# Tuning an antibody against a DUF2829 protein

The surface this antibody covers consists mainly of two glycine-containing loops and the strands beside them. They belong to a DUF2829 domain-containing protein from Eubacteriales. Nothing here is measured: both structures and outcomes are computed predictions.

Target: MQQVLIIPVLLEERRMRPYSTYLSYKNIEQRMIHMTFEQILPELKAGKKVIRNGWSGAELYVKLVGEGQHDGEKLNPYFLINVSGEGYTVFSPTVCDILADDWKIIE

Starting antibody Fv: VH: QVHLVQSGAEVKKPGASVKVSCKASGYTFTNSEMHWVRQAPGQRLEWMGWINPDDGIIRYSQKFQDRVTITRDTSASTAYMELSSLRSEDTAVYYCALFIPGSSGRISIIWGQGTMVTVSS VL: DIVMTQSPDSLAVSLGERATINCKSSQNLLLHITGRQKFAWYQQKPGQPPKLLFYWASNRASGVPDRFSGSGSGTDFTLTISSLQAEDVAVYYCHQDLNGLHTFGGGTKVEIK

Modelled complex:
């Protein structure tokens, strides 16, 4: 599996994607609040699901999983992202994700 | 063991609506995507939309977004696709398909048998 | 929005010979968050629903024979049948799901020469 690379050109292209793909009437999830990562982090800790408004649309939501076990060992909390057509995978926020101000809470 | 059974063939007049059902058995409505795909005779596959039955997240094709409504009834393990303002060009076989991500990252896709919808004057 | 262009539209290949199908997308199909190519190949025989051959460009679906291979990345993808058999006569579709929306290519009809 390829690791996601932070490349400034690619990140800027993601941020500038045409709105027409993301703004079709029935494909828009209407959350009217846009938030910073600091603002949504308590909501993640409370069990809420979040996304970035600027993502392509395959990223369905991010959630926080609390302490758990794997093969009898305790695991620290971590994030999961649900991706359309792929299911859950570990979400490791990039610096761009942490500094973003287009986070929103979804139900 | 997973089965998708669709409602039967329909004949409709232009301007009417059709609602196709897709009943799932052999799995639990969780973390999966129920897709609707159609194919007119001799034409390519056209994706119409999907719904996640567990949380109700929906995505629609831009082409169909003004005329299609996808819903589900989790207690009946059934998804529905309703297409309104029918035209003769909507004559096609309509499929439901269930996308199930596997525990090892492997994807499974289960297709319904298809529902023929004929729109004629 | 994302256009998927297959070539050729049809292909006639002798039994036991190699068949090659190409698909080009109008956008790079790499989803950066997962590192996966949001690209699939489907096989469809008359009167049947499509059958998944490959997902994420090169991941083989269950029950797909070894003579099939999927390759490519970004905007250019290839399906290869190394030794065509009679049961491989079908229409083959490429497919993208980069943005949670789906597009199929126009299809490539493979026939025996």
């Amino acid at each position: 599996m390829q690791q996601v690379l932070i490349i400034p050109v690619l990140l800027e292209e993601r941020r500038m994607r045409p709105y027409s793909t993301y703004l079709s009437y029935k494909n828009i999830e209407q959350r009217m609040i846009h938030m910073t990562f600091e603002q949504i982090l308590p909501e993640l800790k409370a069990g809420k699901k979040v996304i970035r408004n600027g993502w392509s649309g395959a990223e369905l939501y991010v959630k926080l999983v609390g302490e758990g076990q794997h093969d009898g060992e305790k695991l620290n909390p971590y994030f999961l992202i649900n991706v359309s057509g792929e299911g859950y995978t570990v979400f490791s926020p990039t610096v761009c994700d942490i500094l973003a101000d287009d986070w929103k809470i979804i139900e | 063991q997973v089965h998708l059974v669709q409602s039967g063939a329909e004949v409709k007049k232009p301007g009417a609506s059709v609602k196709v059902s897709c009943k799932a058995s052999g799995y639990t409505f969780t973390n999966s995507e129920m897709h609707w795909v159609r194919q007119a005779p001799g034409q390519r596959l056209e994706w119409m939309g999907w719904i996640n039955p567990d949380d109700g997240i929906i995505r629609y094709s831009q082409k169909f977004q003004d005329r299609v409504t996808i819903t589900r009834d989790t207690s009946a393990s059934t998804a529905y696709m309703e297409l309104s303002s029918l035209r003769s060009e909507d004559t096609a076989v309509y499929y439901c398909a269930l996308f199930i991500p596997g525990s090892s990252g492997r994807i499974s896709i289960i297709w319904g048998q298809g529902t023929m919808v004929t729109v004629s004057s | 929005d994302i256009v998927m262009t297959q070539s050729p539209d049809s292909l006639a290949v002798s039994l036991g010979e190699r068949a090659t199908i190409n698909c080009k997308s109008s956008q790079n199909l790499l989803l950066h968050i997962t590192g996966r190519q949001k690209f699939a190949w489907y096989q469809q025989k008359p009167g049947q629903p499509p059958k998944l051959l490959f997902y994420w460009a090169s991941n083989r679906a269950s029950g797909v024979p070894d003579r099939f291979s999927g390759s490519g990345s970004g905007t250019d993808f290839t399906l290869t049948i190394s030794s065509l058999q009679a049961e491989d006569v079908a229409v083959y579709y490429c497919h993208q799901d980069l943005n949670g929306l789906h597009t199929f290519g126009g299809g490539t009809k493979v026939e025996i020469k």

Numbering is sequential along each chain. Antibody residues are marked heavy or light, and each mutant is built on and compared with the incumbent, the best design so far.

## Heavy Glu33→Ser/Arg59→Ser

Q: What does heavy Glu33→Ser/Arg59→Ser do to binding?

A: It greatly weakens predicted binding, leaving no reliable pose. Heavy Glu33, in CDR-H1, hydrogen-bonds to target Ser84 and the Gly85 backbone, while heavy Arg59 only grazes the target. Serine may be too short to make those bonds, though neither replacement is tested alone.

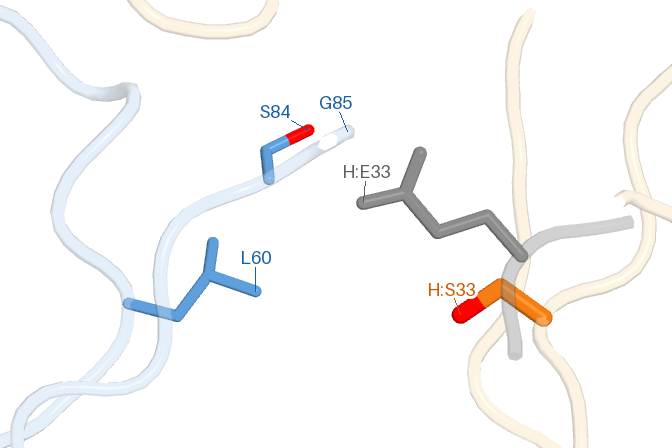
Heavy Glu33→Ser on the incumbent's pose, with the old side chain gray, the new orange, and target Leu60, Ser84 and Gly85 blue. Each close-up shows one of several predicted models, with close polar atoms joined by dashes; the text follows the consensus of the predictions, so the two can differ.

## Light Asp97→His/Gly100→Phe

Q: Would light Asp97→His/Gly100→Phe bind more weakly than the incumbent, or more strongly?

A: Probably neither; the predictions are roughly equal. The pose shifts, but both CDR-L3 positions only skim the target before and after. The incumbent stays.

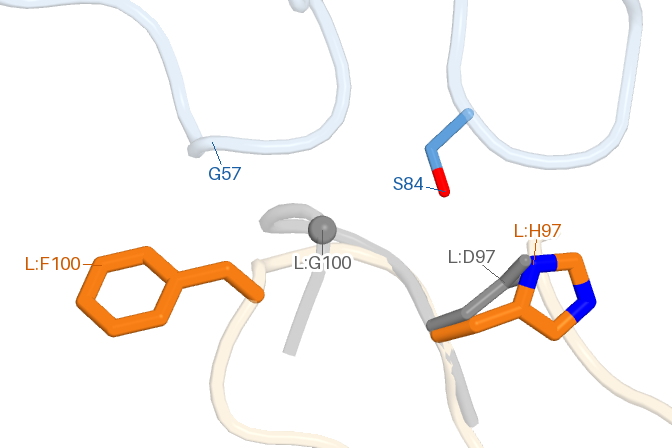
Light Asp97→His/Gly100→Phe in the new pose, with target Gly57 and Ser84.

## Light Arg36→Glu/Asp97→His

Q: What happens when the antibody carries light Arg36→Glu/Asp97→His?

A: Predicted binding deteriorates sharply, and the pose becomes uncertain. Light Arg36, in CDR-L1, forms a salt bridge with target Glu86, which a glutamate would likely repel. That is the leading suspect, since the previous mutant tolerates light His97.

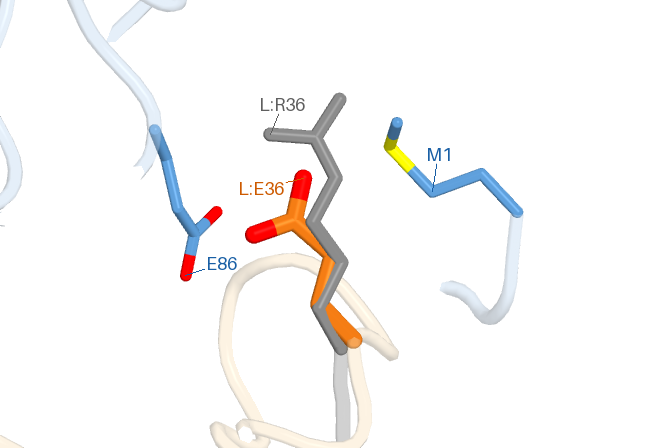
Light Arg36→Glu on the incumbent's pose, with target Glu86.

## Heavy Glu33→Asn/light Gly100→Ile

Q: Is binding worse or better with heavy Glu33→Asn/light Gly100→Ile?

A: Far worse in the prediction, with no dependable pose. Shorter, neutral asparagine may miss the hydrogen bonds to target Ser84 and Gly85. Branched isoleucine could also strain CDR-L3, although an earlier mutant accommodates phenylalanine there.

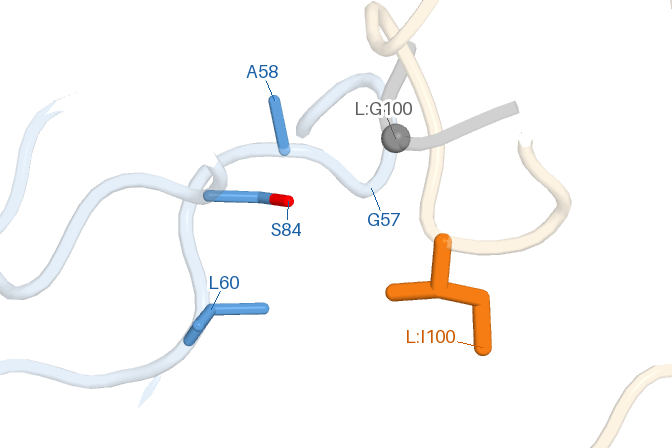
Light Gly100→Ile with target Gly57, Ala58, Leu60 and Ser84.

## Heavy Arg59→Leu/light Leu101→Gln

Q: Heavy Arg59→Leu/light Leu101→Gln would impair recognition. True?

A: Not true; modelled recognition stays about steady, and the incumbent remains. Both positions lose only marginal contacts, while light Leu98 gains a backbone hydrogen bond with target Ala58. Heavy Arg59 looks dispensable, pointing to the loss of heavy Glu33 as the first mutant's problem.

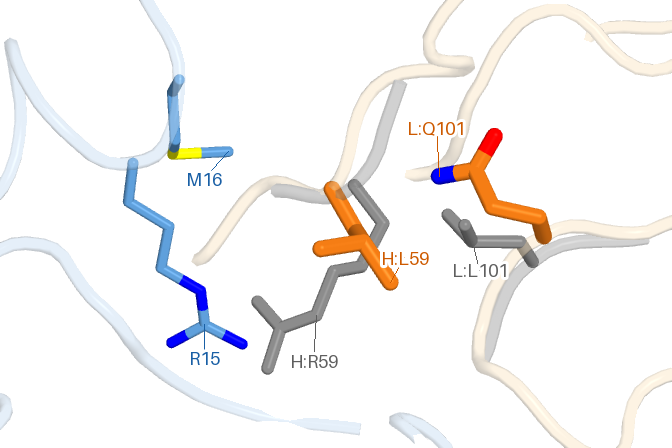
Heavy Arg59→Leu/light Leu101→Gln in the new pose, with target Arg15 and Met16.

## Heavy Asp54→Glu/light Asn99→Thr

Q: What does heavy Asp54→Glu/light Asn99→Thr do to binding?

A: It greatly strengthens predicted binding, making this the new incumbent. Where light Asn99 merely brushes the target, threonine packs against target Ser56 and forms a backbone-to-backbone hydrogen bond with Ala58. Its branched side chain may steady CDR-L3 for that pairing. Heavy position 54 makes no lasting contact either way, but could contribute indirectly.

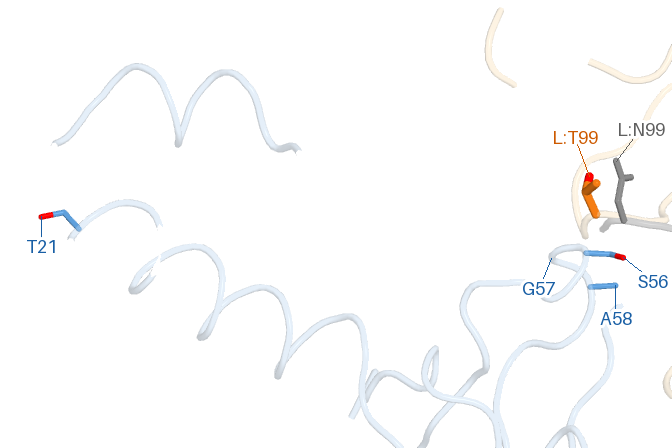
Light Asn99→Thr with target Ser56, Gly57 and Ala58.

## Light Ile33→Tyr/Arg36→Phe

Q: Would light Ile33→Tyr/Arg36→Phe bind more weakly than the incumbent, or more strongly?

A: Much more weakly, the prediction suggests, and no convincing pose emerges. Phenylalanine cannot keep the salt bridge to target Glu86, and tyrosine may be too bulky where light Ile33 rests against target Glu59, Ile81 and Phe91.

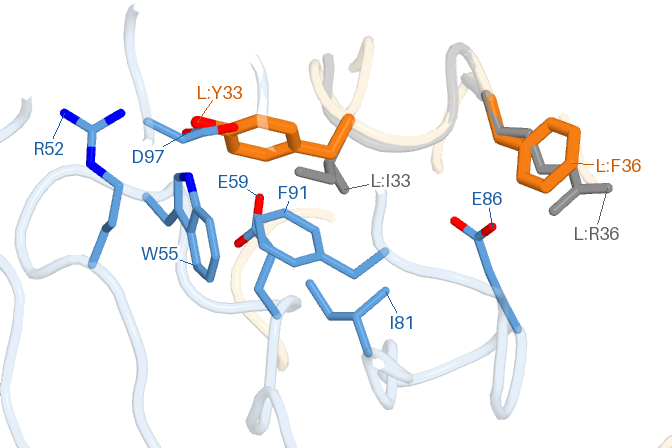
Light Ile33→Tyr/Arg36→Phe on the incumbent's pose, with target Glu59, Ile81, Glu86 and Phe91.

## Heavy Phe99→Asn/Pro101→Phe/Ser104→Gly

Q: What happens when CDR-H3 carries heavy Phe99→Asn/Pro101→Phe/Ser104→Gly?

A: Predicted binding improves, and all three replacements carry forward. Heavy Phe101 covers target Gly85, Glu86 and Gly87, where proline reaches only the last two. Glycines leave backbone exposed, which may suit a flat ring. Meanwhile, heavy position 99 loosens its contact with target Gly85, heavy position 104 stays off the interface, and light Leu98 stops packing against target Ser56. No single replacement can claim the gain.

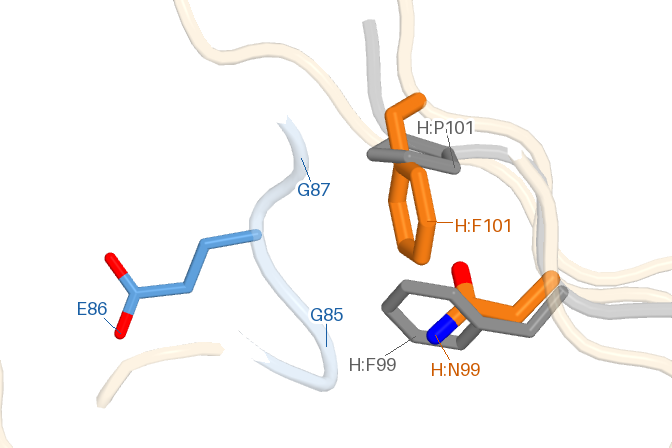
Heavy Phe99→Asn/Pro101→Phe with target Gly85, Glu86 and Gly87.

## Heavy Gly102→Tyr/light Ile33→Thr

Q: Is binding worse or better with heavy Gly102→Tyr/light Ile33→Thr?

A: Neither; computed binding is essentially unchanged, so the incumbent stays. Light Thr33 trades target Ile81 and Phe91 for Trp55 and a hydrogen bond to Glu59, while heavy position 102 still makes no stable contact. Light Leu31 and Leu98 gain contacts, perhaps offset by heavy Asn31 losing its hydrogen bond to target Asn82.

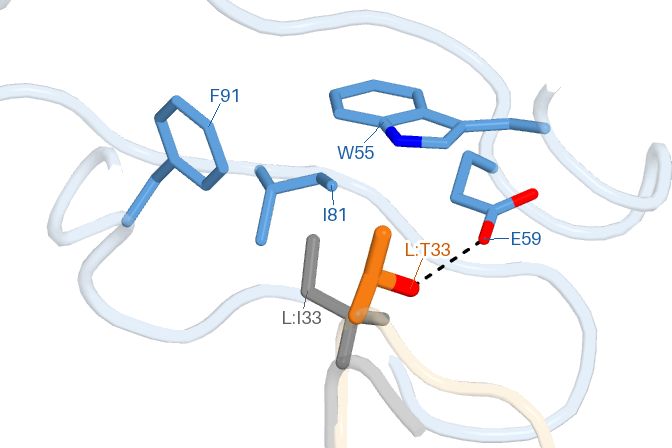
Light Ile33→Thr with target Trp55, Glu59, Ile81 and Phe91.

## Heavy Phe101→Trp/light Leu31→Pro

Q: Heavy Phe101→Trp/light Leu31→Pro would impair recognition. True?

A: True; predicted recognition is severely impaired, and the pose is unresolved. Tryptophan may be too large to lie over target Gly85 to Gly87, or proline may distort CDR-L1 where light Leu31 meets target Ala58.

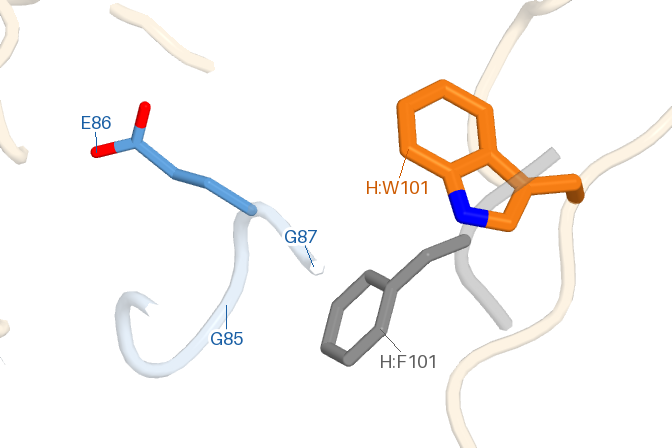
Heavy Phe101→Trp with target Gly85, Glu86 and Gly87.

## Light Asp97→Ile/Thr99→Phe/Gly100→Lys

Q: What does light Asp97→Ile/Thr99→Phe/Gly100→Lys do to binding?

A: It drastically weakens modelled binding, with no trustworthy pose. Disrupting light Thr99's hold on target Ser56 and Ala58 is a plausible cause, though the other two replacements also change CDR-L3's bulk and charge.

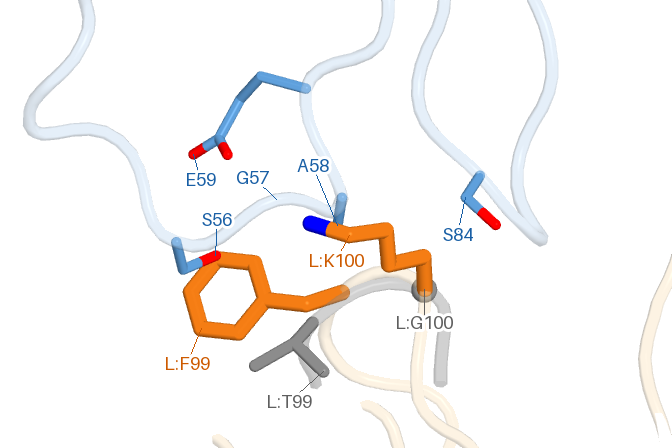
Light Thr99→Phe/Gly100→Lys on the incumbent's pose, with target Ser56 to Glu59 and Ser84.

## Light Asp97→Glu/Leu98→Phe

Q: Would light Asp97→Glu/Leu98→Phe bind more weakly than the incumbent, or more strongly?

A: Probably neither; expected binding is similar, and the incumbent holds. Light Glu97 stays peripheral. Light Phe98 gains packing and a backbone hydrogen bond with target Ser56, but light Lys38 loses packing against target Glu86, possibly an even trade.

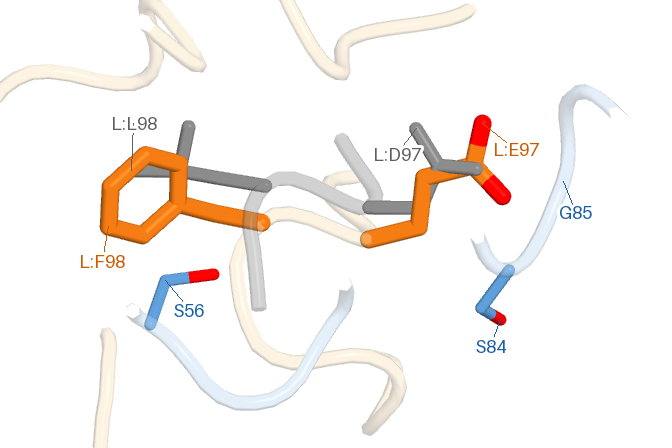
Light Asp97→Glu/Leu98→Phe with target Ser56, Ser84 and Gly85.

## Light Lys38→Arg/Leu98→Ala

Q: What happens when the antibody carries light Lys38→Arg/Leu98→Ala?

A: Predicted binding stays about level, and neither replacement is kept. Arginine loses lysine's packing but preserves its salt bridge to target Glu86 and hydrogen bond to the Ser84 backbone. Light Ala98 bonds to target Ser56 through its own backbone, which needs no large side chain.

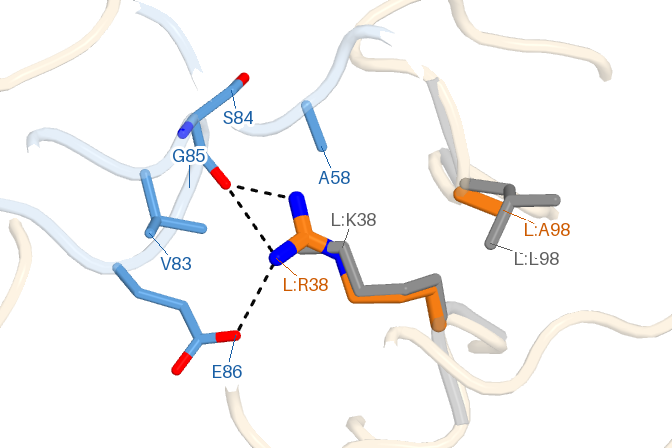
Light Lys38→Arg/Leu98→Ala in the new pose, with target Ala58, Ser84 and Glu86.

## Heavy Phe101→Pro/light Lys38→Arg/Thr99→Asn

Q: Is binding worse or better with heavy Phe101→Pro/light Lys38→Arg/Thr99→Asn?

A: Worse, as modelled. Heavy Pro101 gives up target Gly85, and light Asn99 loses the packing against target Ser56 and the bond to Ala58. Since the previous mutant tolerates light Arg38, one or both reversions probably explain the decline.

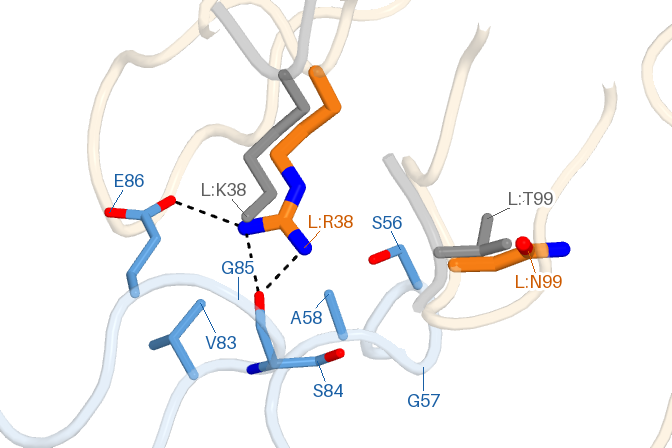
Light Lys38→Arg/Thr99→Asn with target Ser56, Ala58, Ser84 and Glu86.

## Heavy Pro53→Leu/light Ile33→Thr

Q: Heavy Pro53→Leu/light Ile33→Thr would impair recognition. True?

A: Not true; predicted recognition improves, giving a new incumbent. Light Thr33 again exchanges target Ile81 and Phe91 for Trp55 and a hydrogen bond to Glu59, and light Leu31 and Leu98 gain packing. This time heavy Asn31 keeps its bond to target Asn82, which may explain the difference. Heavy position 53, in CDR-H2, has no persistent contact before or after, so its role is unclear.

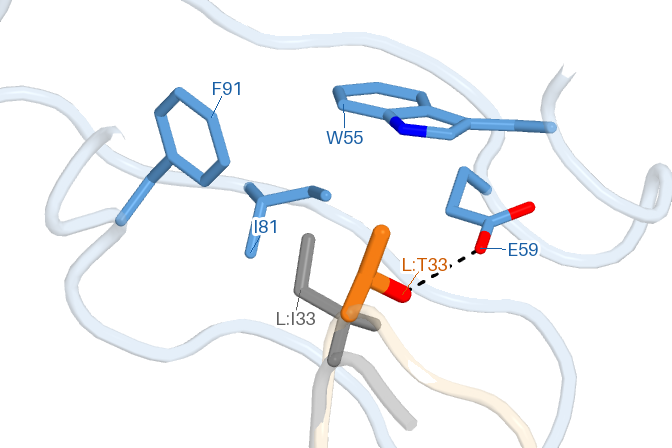
Light Ile33→Thr beside target Trp55, Glu59, Ile81 and Phe91.

## The resulting antibody

The best design combines heavy Pro53→Leu/Asp54→Glu/Phe99→Asn/Pro101→Phe/Ser104→Gly with light Ile33→Thr/Asn99→Thr. Its interface is confidently modelled, and it is predicted to bind far better than the start.

Final sequence: VH: QVHLVQSGAEVKKPGASVKVSCKASGYTFTNSEMHWVRQAPGQRLEWMGWINLEDGIIRYSQKFQDRVTITRDTSASTAYMELSSLRSEDTAVYYCALNIFGSGGRISIIWGQGTMVTVSS VL: DIVMTQSPDSLAVSLGERATINCKSSQNLLLHTTGRQKFAWYQQKPGQPPKLLFYWASNRASGVPDRFSGSGSGTDFTLTISSLQAEDVAVYYCHQDLTGLHTFGGGTKVEIK

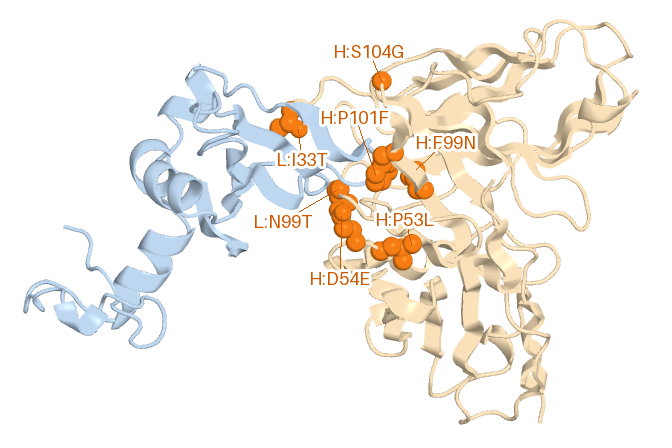
The final complex, with the target pale blue, the antibody pale orange and replaced side chains as orange spheres.

## What this target wants

The predictions favor surrounding target Glu86 with positive charge from light positions 36 and 38, a hydroxyl from light Thr34 and packing from light Trp56. Nearby, they favor heavy Glu33 accepting hydrogen bonds from target Ser84 and Gly85, and heavy Phe101 covering target Gly85 to Gly87.

At the other loop, small polar side chains appear to suit: light Thr99 against target Ser56 and Ala58, and light Thr33 against target Trp55 and Glu59.

The predictions discourage shortening heavy Glu33, removing the positive charge at light 36, or placing aromatics at light 33 or 99, tryptophan at heavy 101 or proline at light 31. Each warning is an inference, because every mutant carries more than one replacement.